Target, an acyl-CoA thioester hydrolase from Halobacteria: MAEFTTDVQVRFRDLDAYGHVNNAVYVTYIEQARVEYLKSIIGVGIHDLDIVLASLSVDYRQPVTDTESVEVAIDVPDLGDSSVPMEYEIRADDRVVATAESVQVAYDFETRSSKQLPDEWRETISTYHDL

Starting binder, a nanobody (VHH): QVQLQESGGGLVQAGGSLRLSCVASGRTISDDFMVWFRQAPGKERKFVAAISRRRTGYAESVKGRFTISRDNAKNTVHLQMNSLKPEDTAVYYCHSVVNNTPVSYWGKGTQVTVSS

Co-folded model of the target and the binder:
Amino acid sequence: MAEFTTDVQVRFRDLDAYGHVNNAVYVTYIEQARVEYLKSIIGVGIHDLDIVLASLSVDYRQPVTDTESVEVAIDVPDLGDSSVPMEYEIRADDRVVATAESVQVAYDFETRSSKQLPDEWRETISTYHDL
Amino acid sequence: QVQLQESGGGLVQAGGSLRLSCVASGRTISDDFMVWFRQAPGKERKFVAAISRRRTGYAESVKGRFTISRDNAKNTVHLQMNSLKPEDTAVYYCHSVVNNTPVSYWGKGTQVTVSS
């Protein structure tokens, strides 16, 4: 499977009083990488997509400081009828500092319910990840 | 400095065929995720076909009619379009995603017009 990587800039305001990236900010790094993934692989911005985040979990392993370079790697292990599961590694200077999982769901905002993944999403994601 | 240049568009009658080419300069695209998109006037840009290192994918509206292929010796991706319909009328864009990164490039597009 091919992974997709995004470099993320650590900013001073990301830090807590101890000089470490705040735990909640890791979620923003994950979101940034997911937006870049969707833009590159599906070819449109996230705000144009009928998609919602259904779940997110993060396992924190090591702290990150503002002197380190952060990279987020995304892999898609499979596709559901309406869902796109994603797996993440957050890396600081090539160390895995956190792992995460999320599930995105194609969503019809008029009916407030999940819907089948558009065939185009299924085709582009499956082609990229060889699913 | 990196450029994608599409060619092969034009005017064709319904039922006809065209072959689009996307030639890259400034870098090698043999490992890139390559995508053709199209945009009809006043409409959003839509996915047509994609090719990775190992497989291809197609929009449902073009399956069986269009074929994406790679010619790595010429640093080129092609889109063979058969059994063309008036609804295939659009500007066709080549899109390159650099292997495993968010870095991407877009061509300037080539017009395809299918008359009935």
């Amino acid at each position: 499977m091919a992974e997709f990587t995004t470099d993320v800039q650590v900013r001073f305001r990301d830090l807590d009083a101890y000089g470490h990236v705040n735990n909640a900010v890791y979620v923003t790094y994950i979101e940034q990488a997911r937006v870049e993934y969707l833009k590159s692989i599906i070819g449109v911005g996230i705000h144009d997509l009928d998609i919602v985040l259904a779940s997110l979990s993060v396992d924190y392993r090591q702290p990150v400081t503002d002197t380190e370079s952060v990279e987020v790697a995304i892999d898609v292990p499979d596709l559901g009828d309406s869902s796109v599961p994603m797996e993440y590694e957050i890396r600081a200077d090539d160390r895995v500092v956190a792992t995460a999982e999320s599930v995105q769901v194609a969503y019809d905002f008029e009916t407030r319910s999940s819907k089948q993944l558009p065939d185009e999403w299924r085709e582009t994601i499956s082609t990229y990840h060889d699913l | 400095q990196v450029q994608l240049q599409e060619s092969g568009g034009g005017l064709v009658q319904a039922g006809g065929s065209l072959r689009l080419s996307c030639v890259a300069s400034g870098r090698t695209i043999s490992d890139d995720f390559m995508v053709w998109f199209r945009q009809a006037p006043g409409k959003e840009r839509k996915f047509v076909a994609a090719i990775s290192r190992r497989r291809t994918g197609y929009a449902e509206s073009v399956k069986g009619r269009f074929t994406i292929s790679r010619d790595n010796a010429k640093n080129t991706v092609h889109l063979q379009m058969n059994s063309l319909k008036p609804e295939d009328t659009a500007v066709y864009y080549c899109h390159s995603v650099v292997n495993n990164t968010p870095v991407s490039y877009w061509g300037k597009g080539t017009q395809v017009t299918v008359s009935s």

The site on the target includes an N-terminal strand (F4 to D7), a helix and loop (K39 to V44), and a C-terminal helix and tail (E120 to L131). Numbering is sequential along each chain, with no antibody scheme applied. All structures and binding effects here, however plausible, are computed predictions and have not been measured. Each variant is compared with the parent sequence, the best design up to that point.

## Variant 1: F33L

What consequence would you predict for target engagement from F33L, in CDR1?

Result: Engagement is predicted to weaken. The binder's F33 lies against target I41, T124, T127 and Y128, bridging two helices. With leucine, no reliable binding arrangement emerges. Leucine is also hydrophobic, but probably lacks the broad, flat face needed to cover this patch.

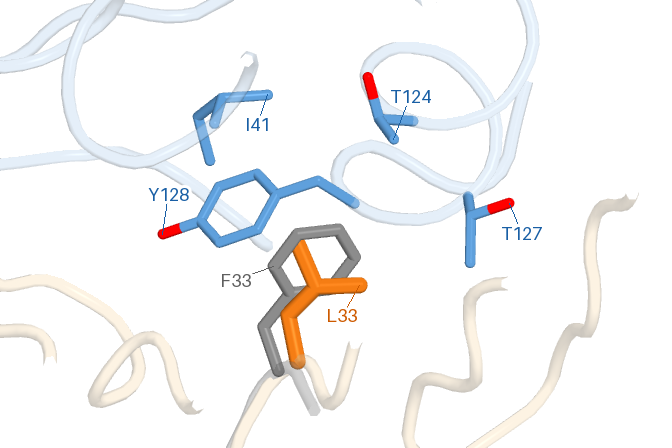
F33L beside target I41, T124, T127 and Y128, with the old side chain gray, the new one orange and target residues blue. Only one of the repeated predictions is pictured each time, with dashes for its possible hydrogen bonds; a bond that most other predictions lack is treated as absent in the text.

## Variant 2: T56Y

What happens to affinity when T56Y is introduced into CDR2?

Result: Predicted affinity falls. Threonine and tyrosine both merely graze target T127, while the binder's neighboring R55 loses contact with target S126. The ring may disturb the loop without gaining anything in return.

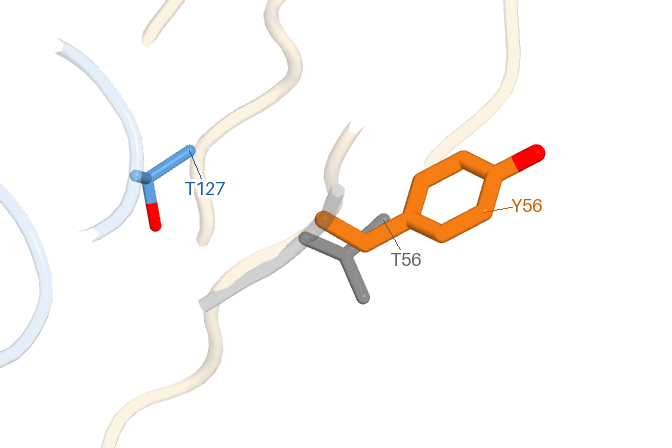
T56Y near target T127.

## Variant 3: S52D/G57Q

Does the CDR2 pair S52D/G57Q loosen the binder's hold?

Result: Yes, the predicted hold is greatly reduced. In the parent sequence, S52 hydrogen-bonds to the backbone of target T127, and the backbone of G57 bonds to that same residue. The variant cannot be placed with confidence. Aspartate may be repelled by backbone carbonyls, or glutamine may crowd the helix, but the two effects cannot be separated.

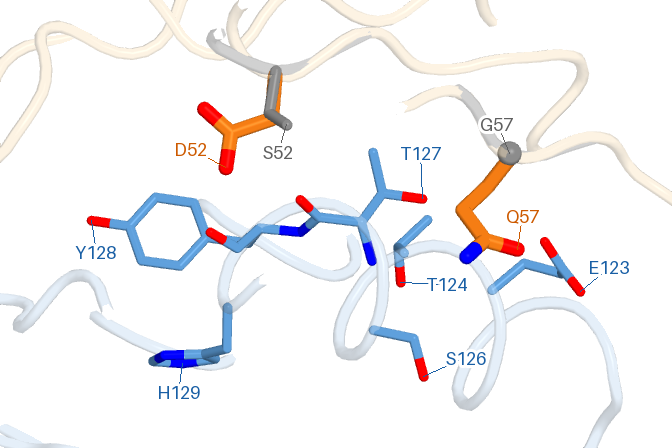
S52D/G57Q laid onto the parent's pose, by target E123, T124 and S126 to H129.

## Variant 4: R55E

How would you expect R55E, in CDR2, to affect engagement?

Result: Engagement is probably weaker. Arginine touches target S126, T127 and D130 and hydrogen-bonds to the backbone of L131. Glutamate keeps the T127 and D130 contacts but loses the bond and sets a negative charge beside D130. Repulsion plausibly adds to the loss.

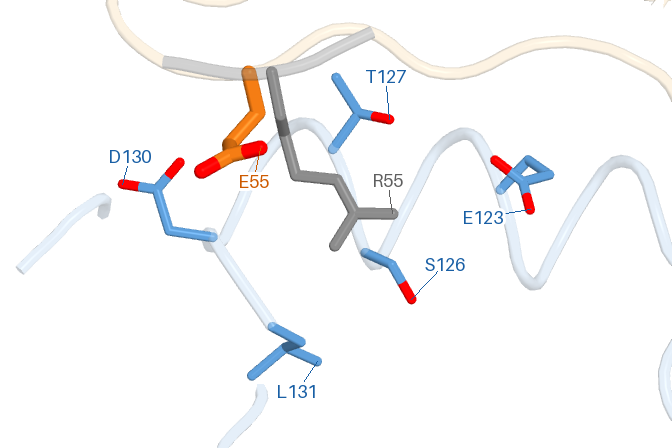
R55E among target E123, S126, T127, D130 and L131.

## Variant 5: F33P/R55T

What becomes of affinity with F33P/R55T?

Result: Predicted affinity falls sharply. The mutations remove the ring that bridges the target's helices and the arginine that reaches its tail, and no dependable pose remains. Proline may also distort CDR1. Neither mutation can be assigned the loss alone.

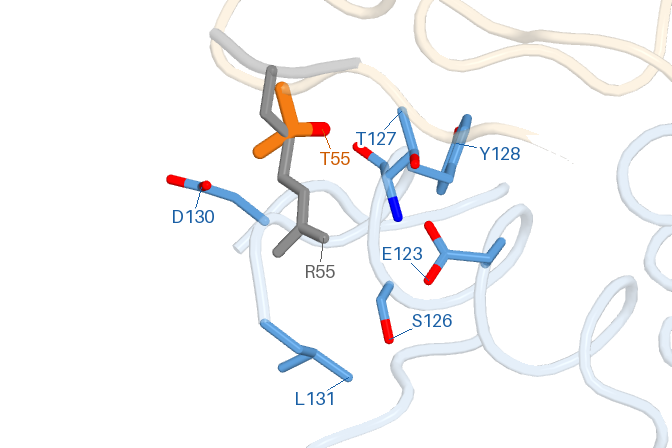
R55T laid onto the parent's pose, near target S126, T127, D130 and L131.

## Variant 6: T56S

Does T56S reduce how well the binder holds the target?

Result: No, the modelled hold is essentially unaffected. Serine brushes target T127 as lightly as threonine does. Taken with T56Y, this suggests a peripheral position that accepts a small side chain more readily than a bulky one. The parent sequence keeps T56.

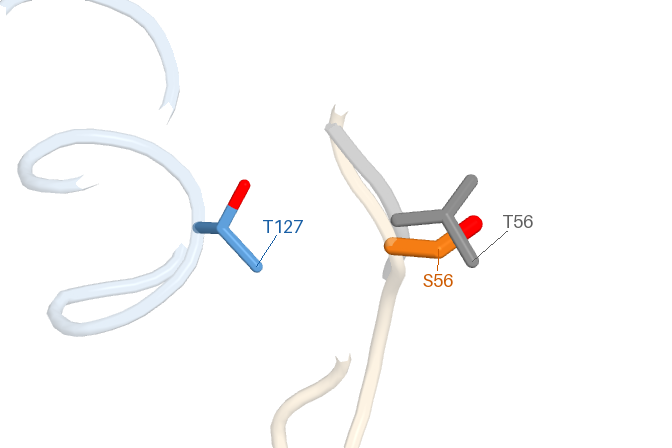
T56S near target T127.

## Variant 7: R55N

What do you predict for engagement after R55N?

Result: Engagement is probably stronger. Asparagine gives up arginine's contacts with target D130 and L131, stays against T127, and hydrogen-bonds to the backbone of S126. In CDR3, the binder's N100 also gains a bond to target Y128. A positive charge at position 55 thus seems dispensable when a neutral donor can reach the target's backbone. R55N enters the parent sequence.

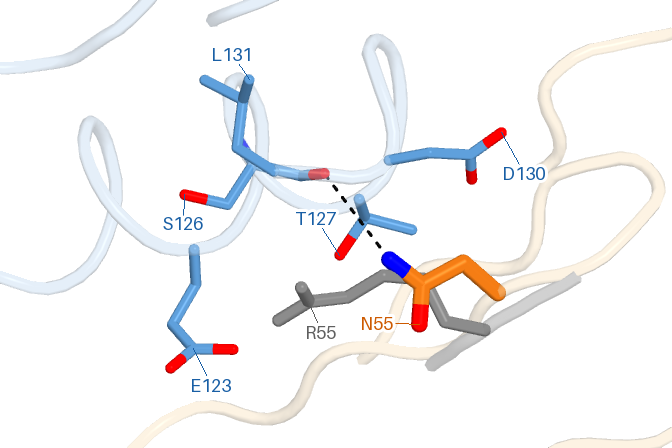
R55N among target E123, S126, T127, D130 and L131.

## Variant 8: N55K/S104H

What happens to affinity when N55K, in CDR2, is combined with S104H, in CDR3?

Result: Predicted affinity rises. Lysine trades the bond to target S126 for one to the L131 backbone, and lies along T127 and the acidic D130. Where S104 has no lasting contact, histidine rests against target F4 and bonds to the backbone of T5.

Elsewhere, binder R45 meets target G43, binder H95 bonds to target S40, and binder V97 moves from S40 to F4. The bond from binder G57 to target T127 disappears, as does the salt bridge from binder K63 to target E123. The interface appears to resettle, so neither mutation earns sole credit. Both are carried forward.

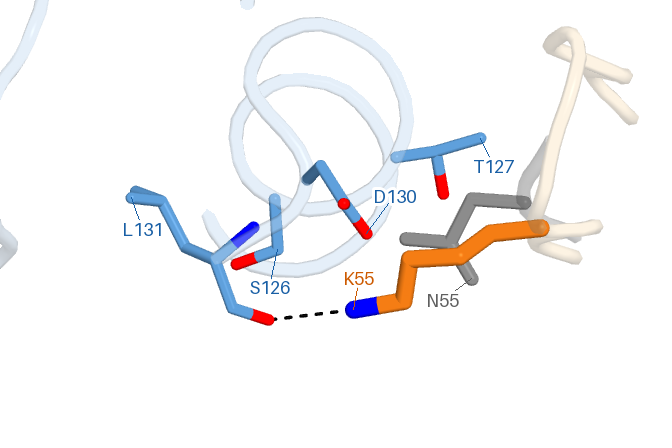
N55K beside target S126, T127, D130 and L131.

## Variant 9: K55Y

Is the binder's hold reduced by K55Y?

Result: Yes, the predicted hold is much weaker. Lysine runs past target T127 and D130 to the L131 backbone, whereas tyrosine yields no trustworthy pose. Arginine, asparagine and lysine all find a backbone partner from this position, and a rigid ring may be unable to do so.

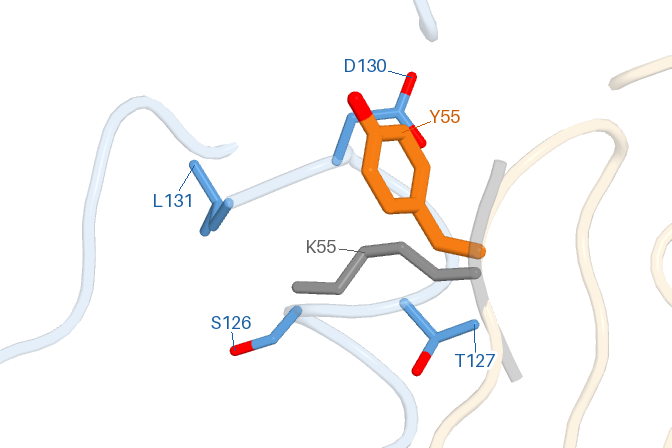
K55Y beside target S126, T127, D130 and L131.

## Variant 10: D31T/P102A

How should engagement respond to D31T, in CDR1, together with P102A, in CDR3?

Result: Engagement probably weakens. Position 31 makes no persistent contact in either form. The binder's P102 sits against target T5, T6 and D7, while alanine sits by F4, T6 and E36 and bonds backbone to backbone with T5. Binder N100 also gains bonds to T5.

Against these gains, binder R45, H95 and V97 lose their respective contacts with target G43, S40 and Y128, and V97 returns to S40. CDR3 seems to slip along the strand, although a role for D31T cannot be excluded.

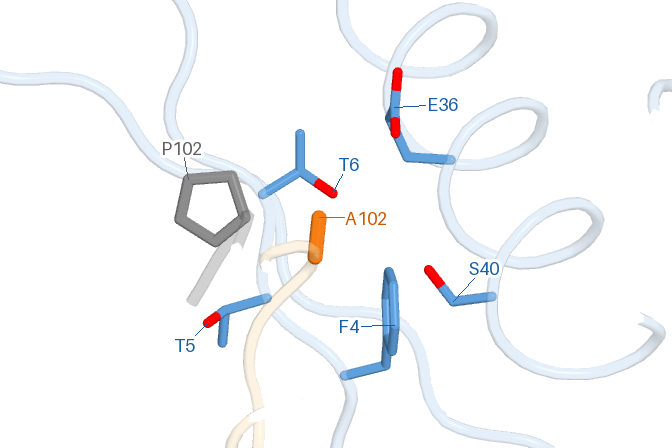
P102A with the old binder laid onto the new pose, by target F4, T5, T6, E36 and S40.

## Variant 11: T101S

What does T101S, in CDR3, do to affinity?

Result: Computed affinity rises. Threonine only skims target T5, but with serine the binder's backbone hydrogen-bonds to it. Because the bond comes from the main chain, the likely benefit is that dropping threonine's methyl branch lets the loop settle against the strand. T101S joins the parent sequence.

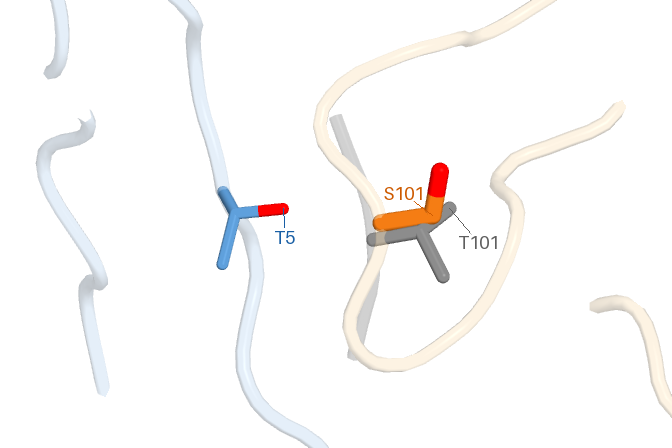
T101S next to target T5.

## Variant 12: P102R

Does P102R weaken the hold on the target?

Result: Yes, the modelled hold is reduced. Proline lies against target T6 and D7. Arginine loses T6 but forms salt bridges with D7 and E71. Exposed ion pairs often yield little because they compete with water, and here they apparently fail to make up for proline's fit and rigidity.

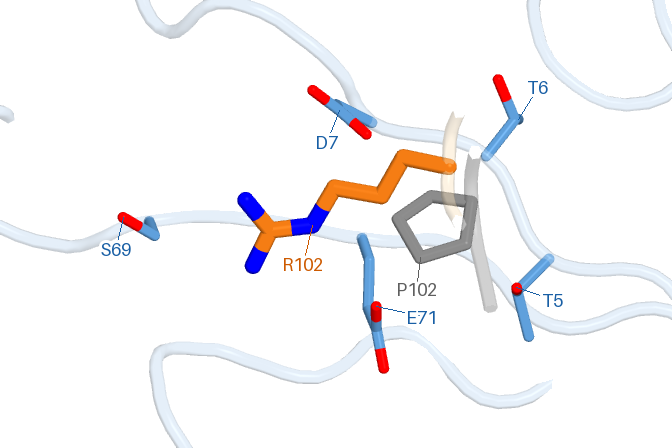
P102R near target T5, T6, D7, S69 and E71.

## Variant 13: P102S

What change in engagement would you expect from P102S?

Result: Weaker engagement is predicted. Serine exchanges proline's contact with target D7 for one with F4, keeps T6, and bonds backbone to backbone with T5. Proline has no amide hydrogen to donate, yet still fares better, which suggests that its restraint on the loop is worth more than the added bond.

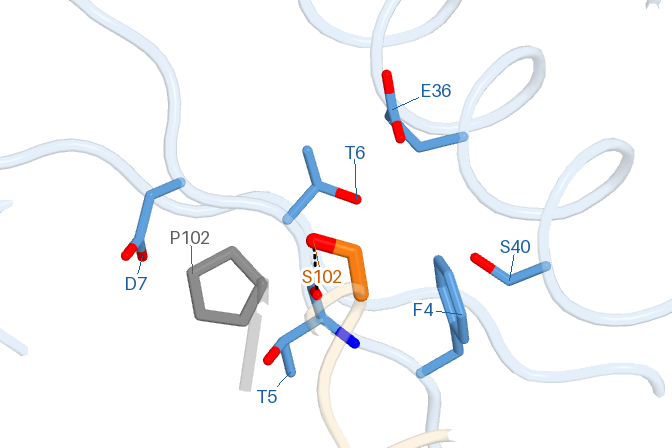
P102S with the old binder laid onto the new pose, by target F4 to D7, E36 and S40.

## Variant 14: P102A/V103I

Where does affinity go with P102A/V103I, both in CDR3?

Result: Predicted affinity drops steeply. Alanine again shifts toward target F4 and E36 and bonds to T5, while neither valine nor isoleucine at 103 keeps a steady contact. Despite some gains at target T5, S40 and T127, binder H95, V97 and K55 lose target S40, Y128 and D130, respectively. The slip resembles that of D31T/P102A, and the contacts do not explain the larger penalty.

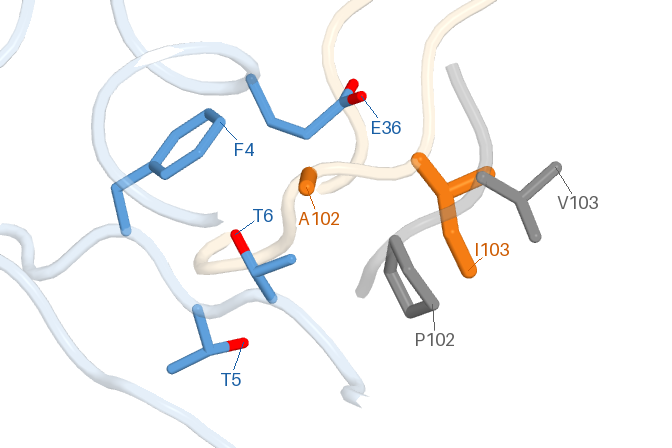
P102A/V103I with the old binder laid onto the new pose, by target F4, T5, T6 and E36.

## Variant 15: S52N

Does S52N, in CDR2, lessen the binder's hold?

Result: No, the predicted hold is about the same. Asparagine preserves serine's bond to the backbone of target T127, rests against that residue, and adds a bond to the Y128 backbone. Binder F37 also reaches target I41, and binder K55 bonds to the backbone of target S126. Why these additions bring no clear gain is not evident. The parent sequence keeps S52.

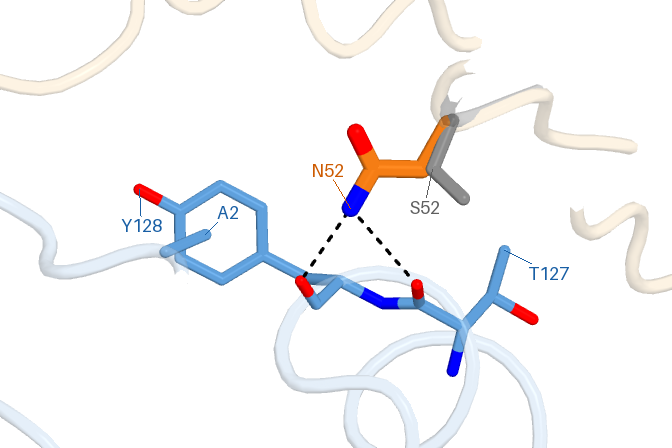
S52N near target A2, T127 and Y128.

## Variant 16: G57T

What consequence for engagement do you predict from G57T, in CDR2?

Result: Engagement is probably far weaker. Glycine makes only glancing contact with target E123 and T127. Threonine presses against E123 and T124 and bonds to T127, and binder K63 regains its salt bridge with E123.

However, binder S52 loses its bond to target T127, and framework residues F37 and F47 lose target I42 and E123, respectively. A side chain here seems to wedge the binder out of position, which would also fit S52D/G57Q.

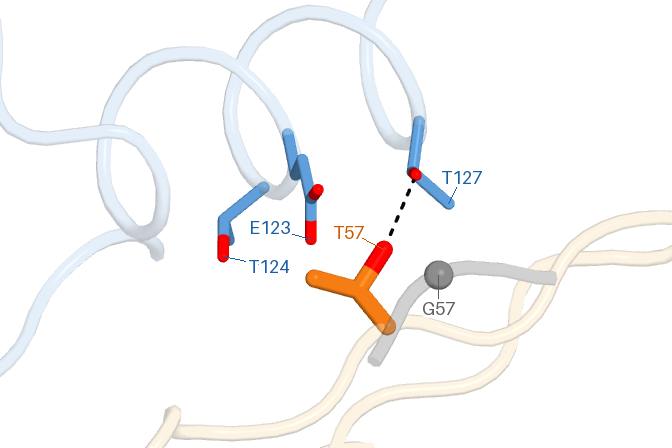
G57T against target E123, T124 and T127.

## Variant 17: F33M

What happens to affinity when F33M is introduced into CDR1?

Result: Modelled affinity falls sharply. Methionine keeps the contacts with target T127 and Y128 but loses I41, so it no longer links the two helices. As with leucine, hydrophobicity alone seems insufficient without phenylalanine's shape.

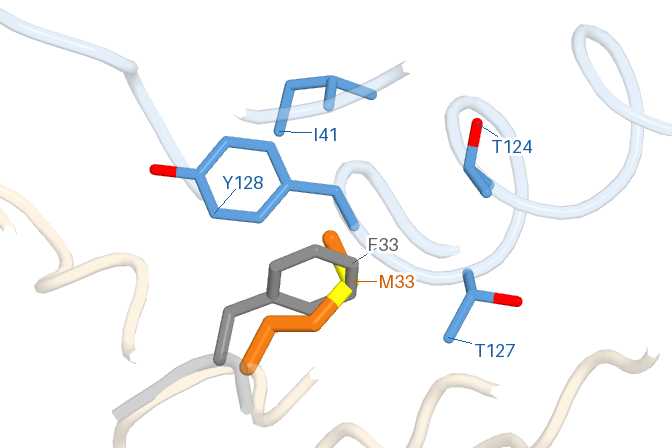
F33M beside target I41, T124, T127 and Y128.

## Variant 18: S52G/P102A

Does S52G/P102A reduce the hold on the target?

Result: Yes, the hold is predicted to weaken. Glycine lacks the hydroxyl that bonds to the backbone of target T127. Alanine once more moves toward target F4 and E36, with backbone bonds to T5 and S40.

The binder gains contacts with target A2, E123 and T124, but its H95, V97 and S101 lose their links to target S40, Y128 and T5, respectively. Either mutation, or both, could be responsible.

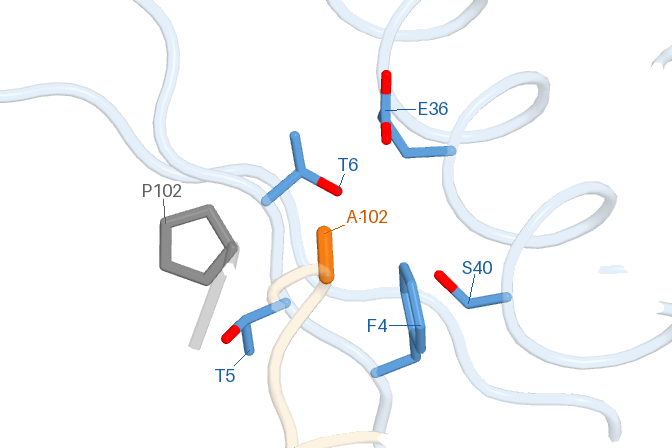
P102A with the old binder laid onto the new pose, by target F4, T5, T6, E36 and S40.

## What the target wants

The best design overall carries R55K/T101S/S104H. It is predicted to bind far better than the starting nanobody, with a confidently modelled interface.

Final sequence: QVQLQESGGGLVQAGGSLRLSCVASGRTISDDFMVWFRQAPGKERKFVAAISRRKTGYAESVKGRFTISRDNAKNTVHLQMNSLKPEDTAVYYCHSVVNNSPVHYWGKGTQVTVSS

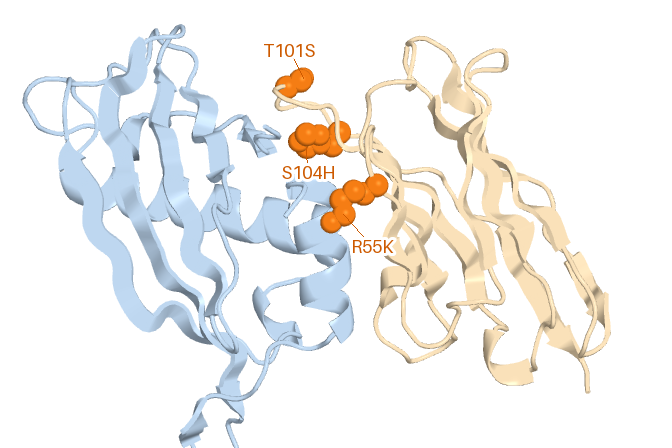
The final complex, with the target pale blue, the binder pale orange and the side chains that differ from the start as orange spheres.

Across the target's helices, the predictions favor phenylalanine at binder position 33, spanning target I41, T127 and Y128. Framework residues F37 and F47 flank it, though neither is varied here.

At the target's C-terminal end, they favor a small neutral hydrogen-bond donor at binder position 52 (serine or asparagine), a small residue at 56, and glycine at 57. Position 55 suits a donor that reaches the target's backbone, with lysine in the best design, while binder R54 forms a salt bridge with target D130.

Along the target's N-terminal strand, they favor serine at binder position 101 and proline at 102, in an arrangement where binder H95 bonds to target S40. Histidine at 104 fits against target F4 and T5, although its benefit is not separated from that of K55.

The predictions argue against leucine or methionine at 33, an acid at 55, tyrosine at 55 or 56, a side chain at 57, and replacing P102. Extra hydrogen bonds or salt bridges are no assurance of better predicted binding, especially when they displace existing contacts.